Substitutions in a nanobody designed against a Roseateles DUF1840 protein

The target is a DUF1840 domain-containing protein from Roseateles, possibly just one domain of it: MLYCFKSKAAADVIMMADSAEAVLRLMGRDPSPQGILVSAELAGYIQKLEAGVADDEAQFQRAVDEAVAAGQPAPRRQGVTLRQRAWPLRDLMQRSLKEGADVVWGV

The starting binder is a 120-residue nanobody: QVQLQESGGGLVQAGGSLRLSCAASGSITSNTAFGWYRQAPGKEREQVAGIIGDSRTDYADSVKGRFTISRDNDTVYLQMNSLKPEDTAVYYCAAYLLTRNGYVIIGTYWGQGTQVTVSS

Structure prediction before any mutation:
Amino acid sequence: MLYCFKSKAAADVIMMADSAEAVLRLMGRDPSPQGILVSAELAGYIQKLEAGVADDEAQFQRAVDEAVAAGQPAPRRQGVTLRQRAWPLRDLMQRSLKEGADVVWGV
Amino acid sequence: QVQLQESGGGLVQAGGSLRLSCAASGSITSNTAFGWYRQAPGKEREQVAGIIGDSRTDYADSVKGRFTISRDNDTVYLQMNSLKPEDTAVYYCAAYLLTRNGYVIIGTYWGQGTQVTVSS
């Protein structure tokens, strides 16, 4: 299903299920057809999301470093990165945190 | 700005097939997202399939492998195979106009619905 994230603080954000579920898992959430990110918890969710994206980028950089050290062609990013997939929801959450609004989907 | 007209509903026996069409007109772009939704009597409306642009698709688990969403220009289709009585519902097309970044909804539009009835 397509995920539609809603907040009183900003316009709705649409995401493919693979992207939405990956980002929700970064936040420590089990994916669900519907749910809520309560405003009081948004700062923690944003921190987890940013840490997960940073870890993904660090893992890729280690793969590059290992390939170069082995005299092999360095890997390249294919398609849309995790940072790119995550930023629309991250932006919505940051705006929602600033305004004290919840983020909901599936409703 | 956008009008949606569903067609192709009707009565079909279990195991049969139907193809629904959604003709979109107005401010449709190549990155517009579409969804097929259904609502059975006494139940909440649920998304059964979605498409972003012309090729990125997703499905509800209950229809995966049986239903296929596709898009040809401004017409969106739902091919429904191996139909079951529990697929009986009014089917709605939805369109989501997106910003250029492809993720922010700036408008949501719904069709009037088309009835699908699957007899046992």
């Amino acid at each position: 299903m397509l995920y539609c994230f809603k907040s009183k603080a900003a316009a709705d954000v649409i995401m493919m299920a693979d992207s939405a579920e990956a980002v929700l898992r970064l936040m420590g959430r089990d994916p669900s057809p519907q749910g809520i990110l309560v405003s009081a918890e948004l700062a923690g969710y944003i921190q987890k999301l940013e840490a997960g994206v940073a870890d993904d980028e660090a893992q890729f950089q280690r793969a590059v470093d290992e390939a170069v050290a082995a005299g092999q062609p360095a890997p390249r990013r294919q398609g849309v990165t995790l940072r790119q997939r995550a930023w629309p929801l991250r932006d919505l959450m940051q705006r929602s945190l600033k305004e004290g609004a919840d983020v909901v989907w599936g409703v | 700005q956008v009008q949606l007209q569903e067609s192709g509903g009707g009565l079909v026996q279990a195991g049969g097939s139907l193809r629904l069409s959604c003709a979109a007109s107005g401010s449709i772009t190549s990155n517009t997202a579409f969804g097929w939704y259904r609502q059975a009597p006494g139940k909440e409306r649920e998304q059964v399939a979605g498409i972003i642009g012309d090729s990125r698709t997703d499905y509800a688990d209950s229809v995966k492998g049986r239903f296929t969403i596709s898009r040809d220009n401004d017409t969106v289709y739902l091919q429904m195979n191996s139909l079951k009585p529990e697929d009986t519902a009014v089917y709605y097309c939805a369109a989501y106009l997106l910003t250029r970044n492809g993720y922010v909804i700036i408008g949501t539009y719904w069709g009037q619905g088309t009835q699908v009835t699957v007899s046992s």

The site comprises the target's Met1, Leu2, Ala11, Asp12, Met16 and Gln34 in loops, Val13 and Ile14 in a strand, and Ala17, Trp87 and Pro88 in helices. The binder starts with framework Gln47 against the target's Met1 and Leu2, CDR2 around Met1, Leu2, Met16 and Ala17, and CDR3 along Asp12 to Ile14, reaching Pro88. Numbering runs sequentially along each chain, without an antibody scheme.

All structures and binding effects here come from computation, not experiment. Each round alters the best binder so far, called the template.

1. Asparagine in place of Tyr96, compared with the template, is predicted to reduce affinity sharply. This CDR3 tyrosine packs against the target's Ile14, and the variant has no reliable pose. A small polar amide is probably a poor replacement for a ring lying on a hydrophobic side chain.

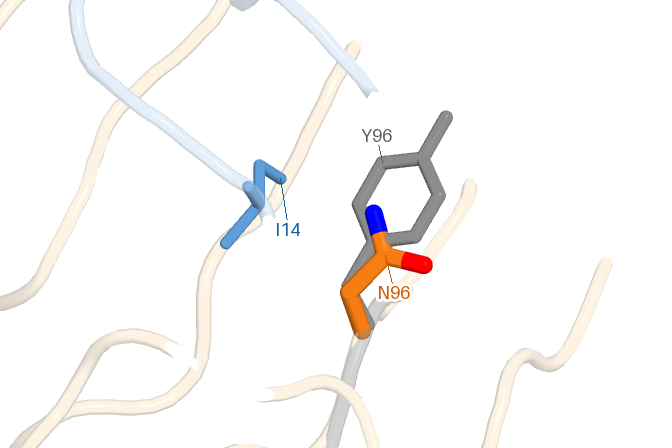
Asparagine in place of Tyr96 beside the target's Ile14, with the old side chain gray, the new one orange and target residues blue. Only one of the repeated predictions is pictured each time, with dashes for its possible hydrogen bonds; some don't hold up in repeat predictions, and the text doesn't count them.

2. Alanine in place of Tyr96, with arginine in place of Tyr103: predicted binding far down. In the template, CDR3's Tyr103 rests on the target's Pro88 and makes a backbone-to-backbone hydrogen bond with Ile14. The variant cannot be placed with confidence. Both aromatic rings go at once, so the blame cannot be divided.

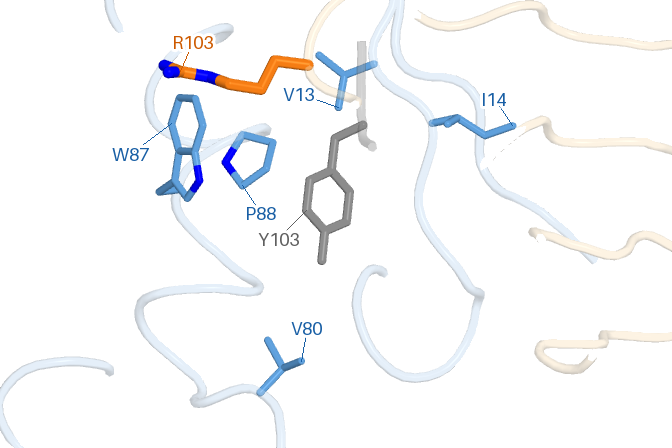
Arginine in place of Tyr103, laid onto the template's pose, near the target's Val13, Ile14, Trp87 and Pro88.

3. Glutamate in place of Tyr103 produces much looser binding in the model. Its position on the target is uncertain. Glutamate could in principle keep the backbone bond to the target's Ile14, so the likelier problem is exchanging a ring that suits Pro88 for a flexible, charged side chain.

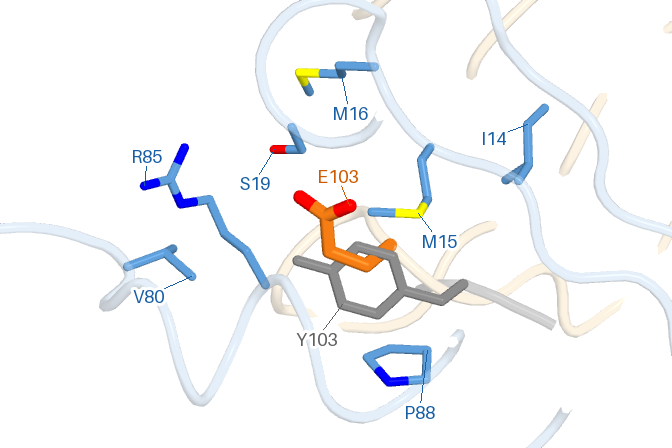
Glutamate in place of Tyr103, with target residues including Ile14, Arg85 and Pro88.

4. Tyrosine in place of Ala33 is expected to weaken the complex. This CDR1 alanine only grazes the target's Leu2 and Ile14, and the variant finds no dependable pose. A light contact need not mean spare room, and the ring may simply be too large.

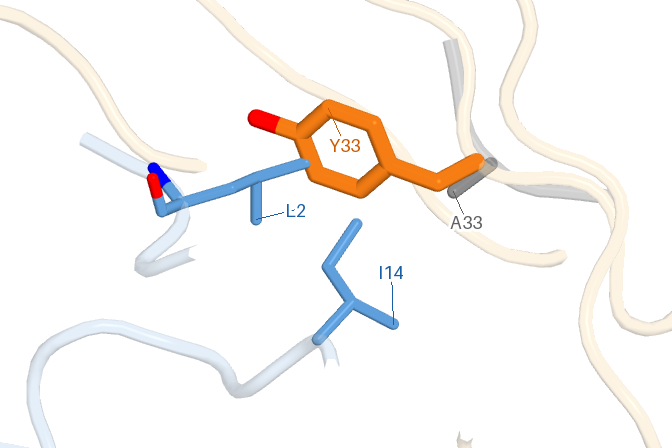
Tyrosine in place of Ala33, laid onto the template's pose, near the target's Leu2 and Ile14.

5. In this model, leucine in place of Ile105 appears to leave the binder much worse at binding. The CDR3 isoleucine lies against the target's Asp12 and Ile14 and pairs its backbone with Asp12. With leucine, the docking becomes uncertain. Since the two are isomers, shape is the suspect: isoleucine branches at the beta carbon, which favors an extended backbone, while leucine branches farther out.

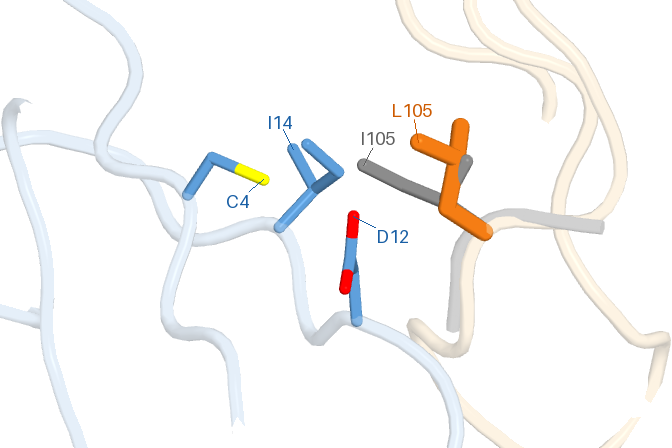
Leucine in place of Ile105, near the target's Cys4, Asp12 and Ile14.

6. Glutamine in place of Ile105 is predicted to reduce affinity greatly. No trustworthy pose emerges. Glutamine also lacks the beta branch, and it would bring a polar group toward the target's Ile14, so it plausibly fails on both shape and chemistry.

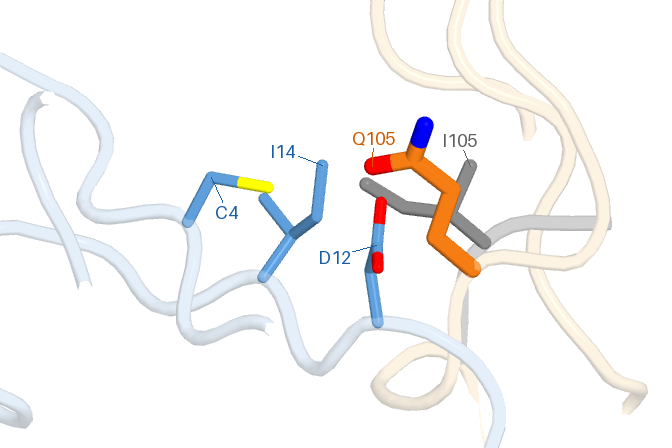
Glutamine in place of Ile105, near the target's Cys4, Asp12 and Ile14.

7. Threonine in place of Tyr59: predicted binding about flat. Either side chain at this CDR2 position only brushes the target's Met1, which suggests the ring contributes little here. The binder's Asp58 loses its hydrogen bond to the backbone of the target's Ala17 at no evident net cost. The template keeps tyrosine.

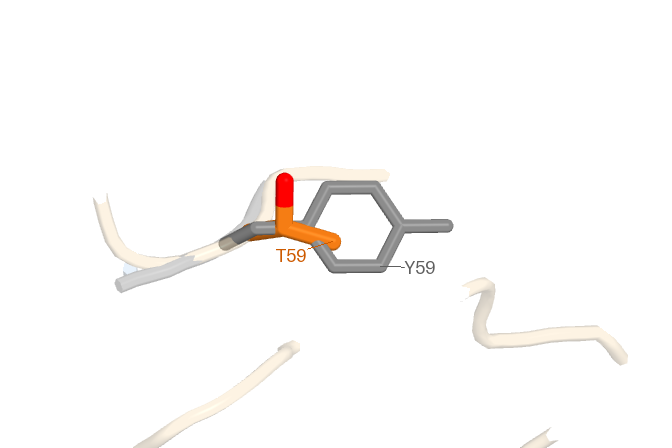
Threonine in place of Tyr59, with no target residue close enough to be drawn.

8. Valine in place of Ile105 produces tighter predicted binding and joins the template. It keeps the backbone bond to the target's Asp12 and the packing on Asp12 and Ile14, so the contacts alone do not explain the gain. Taken with leucine and glutamine, it suggests a preference for a compact, beta-branched hydrophobe.

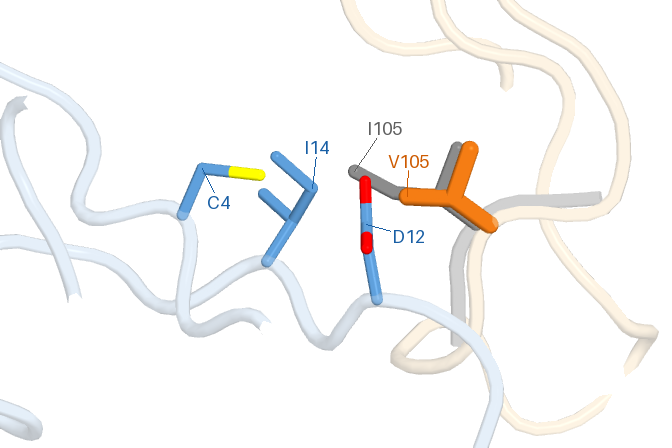
Valine in place of Ile105, near the target's Cys4, Asp12 and Ile14.

9. Isoleucine in place of Asp58 is expected to weaken the complex severely. In the current template, this CDR2 aspartate sits against the target's Met1 and Ala17 and accepts a hydrogen bond from the Ala17 backbone. The variant has no convincing pose. Isoleucine's side chain cannot hydrogen-bond, and may leave the target's backbone covered but unpartnered.

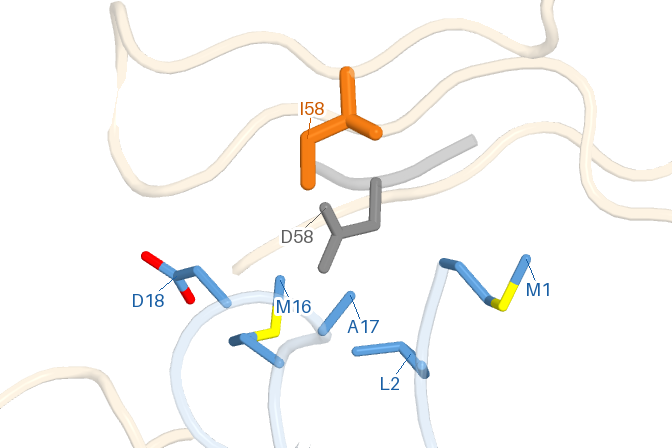
Isoleucine in place of Asp58, with target residues including Met1, Met16 and Ala17.

10. In this model, threonine in place of Asp58, together with lysine in place of Tyr103, appears to leave the binder far worse at binding. The pose is unresolved. The pair removes both the carboxylate beside the target's Ala17 and the ring on Pro88, and either loss could be responsible.

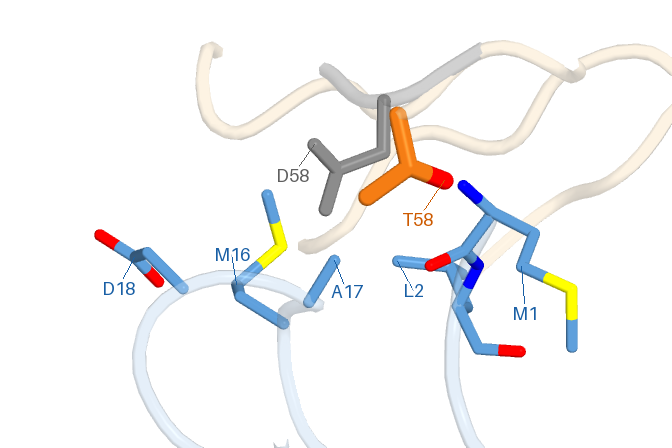
Threonine in place of Asp58, laid onto the template's pose, near the target's Met1, Met16, Ala17 and Asp18.

11. Threonine in place of Val104 is predicted to enhance affinity greatly, and is carried forward. Like valine, it makes only glancing contact with the target's Ala11 and Asp12. The differences appear elsewhere: the binder's Ile52 now packs on the target's Ile14, and Tyr103 on Val13. Threonine keeps the beta branch while adding a hydroxyl, which may suit this partly polar spot and let CDR3 settle better.

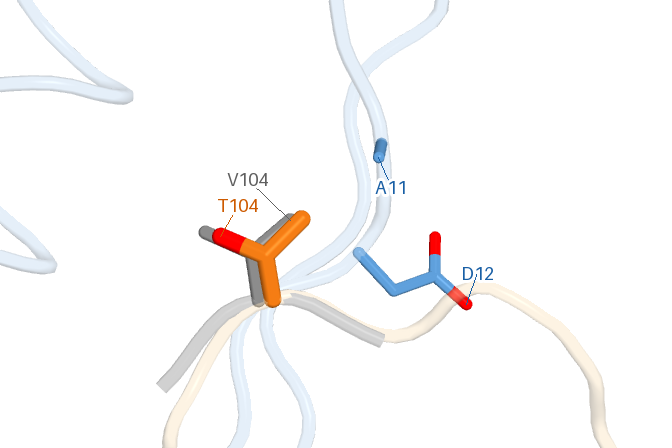
Threonine in place of Val104, near the target's Ala11 and Asp12.

12. Phenylalanine in place of Thr104: predicted binding down steeply. The ring reaches the target's Val13 and Pro88, but the binder loses the packing of Ile52 on Ile14 and of Tyr103 on Val13. The added bulk seems to make its own contacts at the expense of a better overall fit.

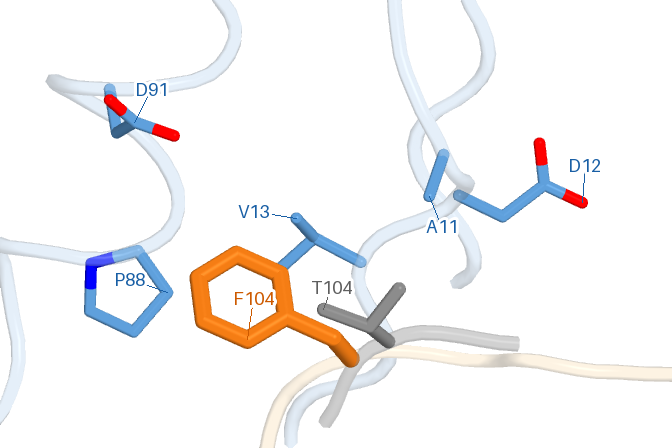
Phenylalanine in place of Thr104, with target residues including Asp12, Val13 and Pro88.

13. Aspartate in place of Gly50 produces far looser binding in the model. This CDR2 glycine lies just within reach of the target's Leu2, and the variant cannot be docked reliably. The substitution probably forces both bulk and charge into a tight, nonpolar space.

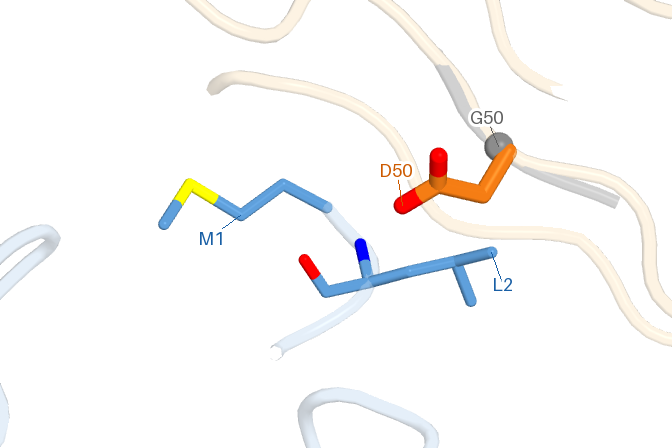
Aspartate in place of Gly50, laid onto the template's pose, near the target's Met1 and Leu2.

14. Threonine in place of Arg56, with glutamate in place of Tyr103, is expected to weaken the complex greatly. In the template, CDR2's Arg56 leans on the target's Met16, while Tyr103 covers Val13 and Pro88. No firm pose remains. Glutamate alone is predicted to be very damaging in round 3, so this says little about position 56.

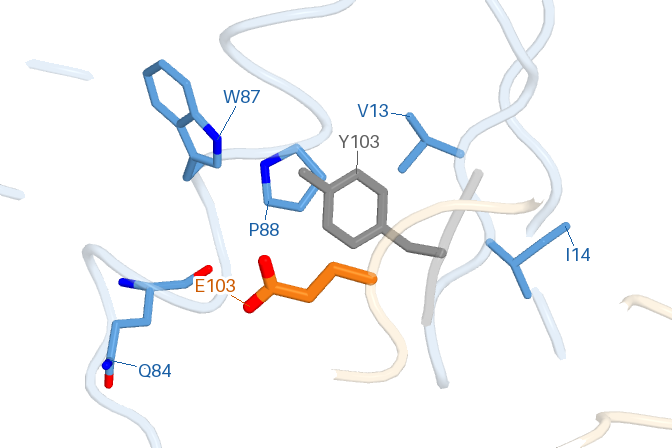
Glutamate in place of Tyr103, with target residues including Val13, Ile14, Trp87 and Pro88.

15. In this model, isoleucine in place of Phe34, with phenylalanine in place of Tyr59, appears to leave the binder worse at binding. Position 34 in CDR1 skims the target's Leu2 either way. Tyr59 has by now a backbone-to-backbone hydrogen bond with the target's Met1, which fades to a slight touch with phenylalanine, and the binder's Ile52 comes off Ile14. That suggests a small shift in seating, which either substitution could cause.

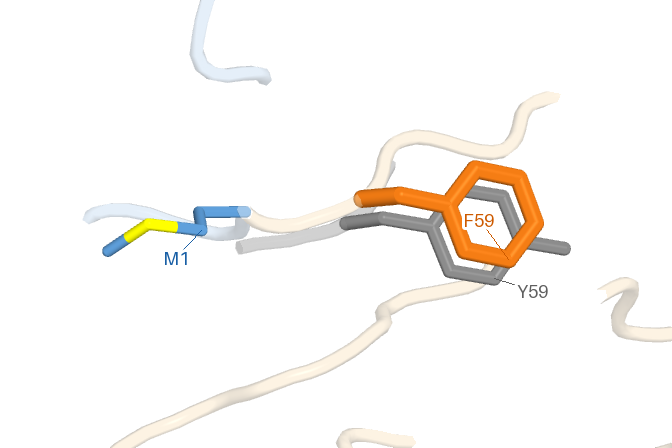
Phenylalanine in place of Tyr59, near the target's Met1.

16. Tyrosine in place of Asp54, with threonine in place of Ile106, is predicted to enhance affinity, and both enter the template. Neither the CDR2 position nor the CDR3 position touches the target consistently, before or after. The contacts offer no explanation, and neither substitution can be credited alone.

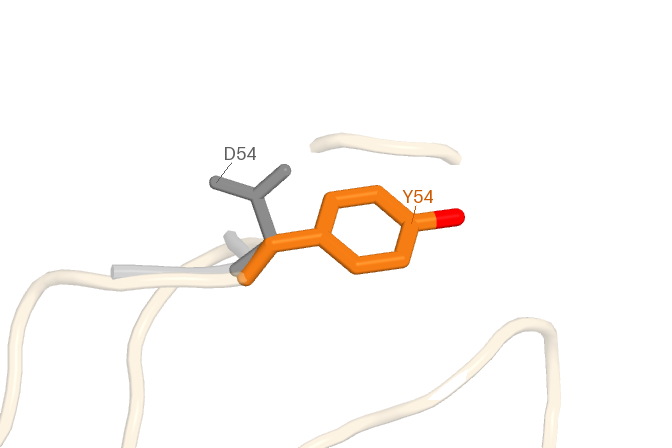
Tyrosine in place of Asp54, with no target residue close enough to be drawn.

17. Phenylalanine in place of Gly50: predicted binding down, so glycine stays. The ring packs against the target's Met1, Leu2 and Met16, the binder's Tyr96 gains contact with Leu2, and Asp58 trades its packing on Met1 for a hydrogen bond to that residue's backbone. However, the binder's Ile52 loses Leu2 and Ile14. As with aspartate, a side chain here seems to crowd the interface.

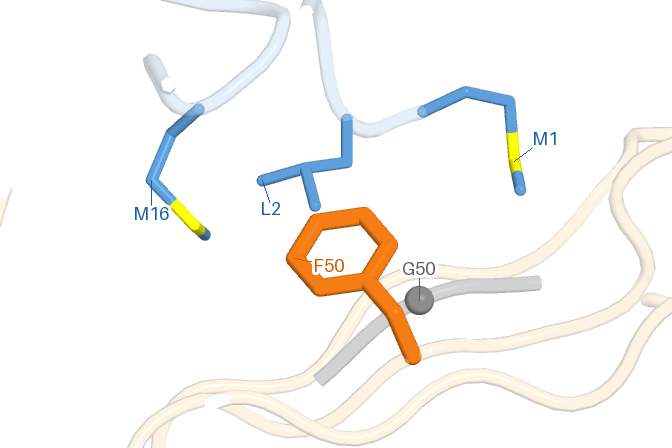
Phenylalanine in place of Gly50, near the target's Met1, Leu2 and Met16.

The best design overall comes from round 16 and carries Tyr54, Thr104, Val105 and Thr106. It has a confidently modelled interface and is predicted to bind far better than the start: QVQLQESGGGLVQAGGSLRLSCAASGSITSNTAFGWYRQAPGKEREQVAGIIGYSRTDYADSVKGRFTISRDNDTVYLQMNSLKPEDTAVYYCAAYLLTRNGYTVTGTYWGQGTQVTVSS

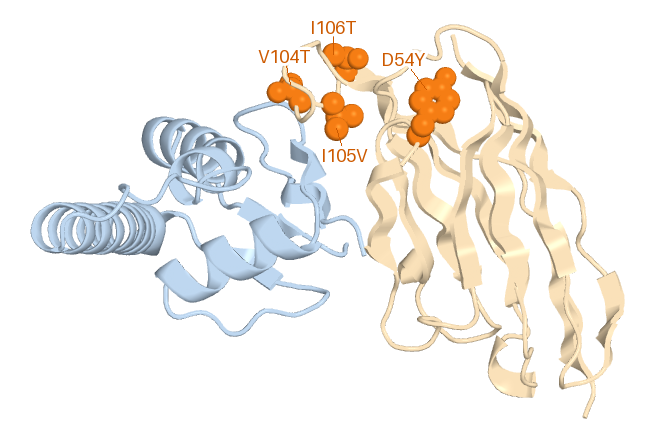
The final complex, with the target pale blue, the binder pale orange and side chains that differ from the start as orange spheres.

For this target, the predictions favor hydrophobic cover of Ile14, supplied by the binder's Ile52, Tyr96, Leu98 and Val105, along with backbone pairing from CDR3 positions 103 and 105 to the target's Ile14 and Asp12. Tyrosine is preferred at 96 and also at 103, where it finally packs on the target's Val13, Trp87 and Pro88 and hydrogen-bonds to Trp87. Small beta-branched residues do best next door: polar threonine at 104 and nonpolar valine at 105.

Around the target's N-terminus, the predictions favor keeping the binder's Asp58 as a partner for the Ala17 backbone. Gln47 and the Tyr59 backbone hydrogen-bond to the target's Leu2 and Met1 respectively, and Arg56 rests on Met16, though the importance of these contacts is not established. The changes to avoid are bulk at binder positions 33, 50 and 104, charge at 50 or 103, a small polar residue at 96, a hydrophobe at 58, and loss of the beta branch at 105.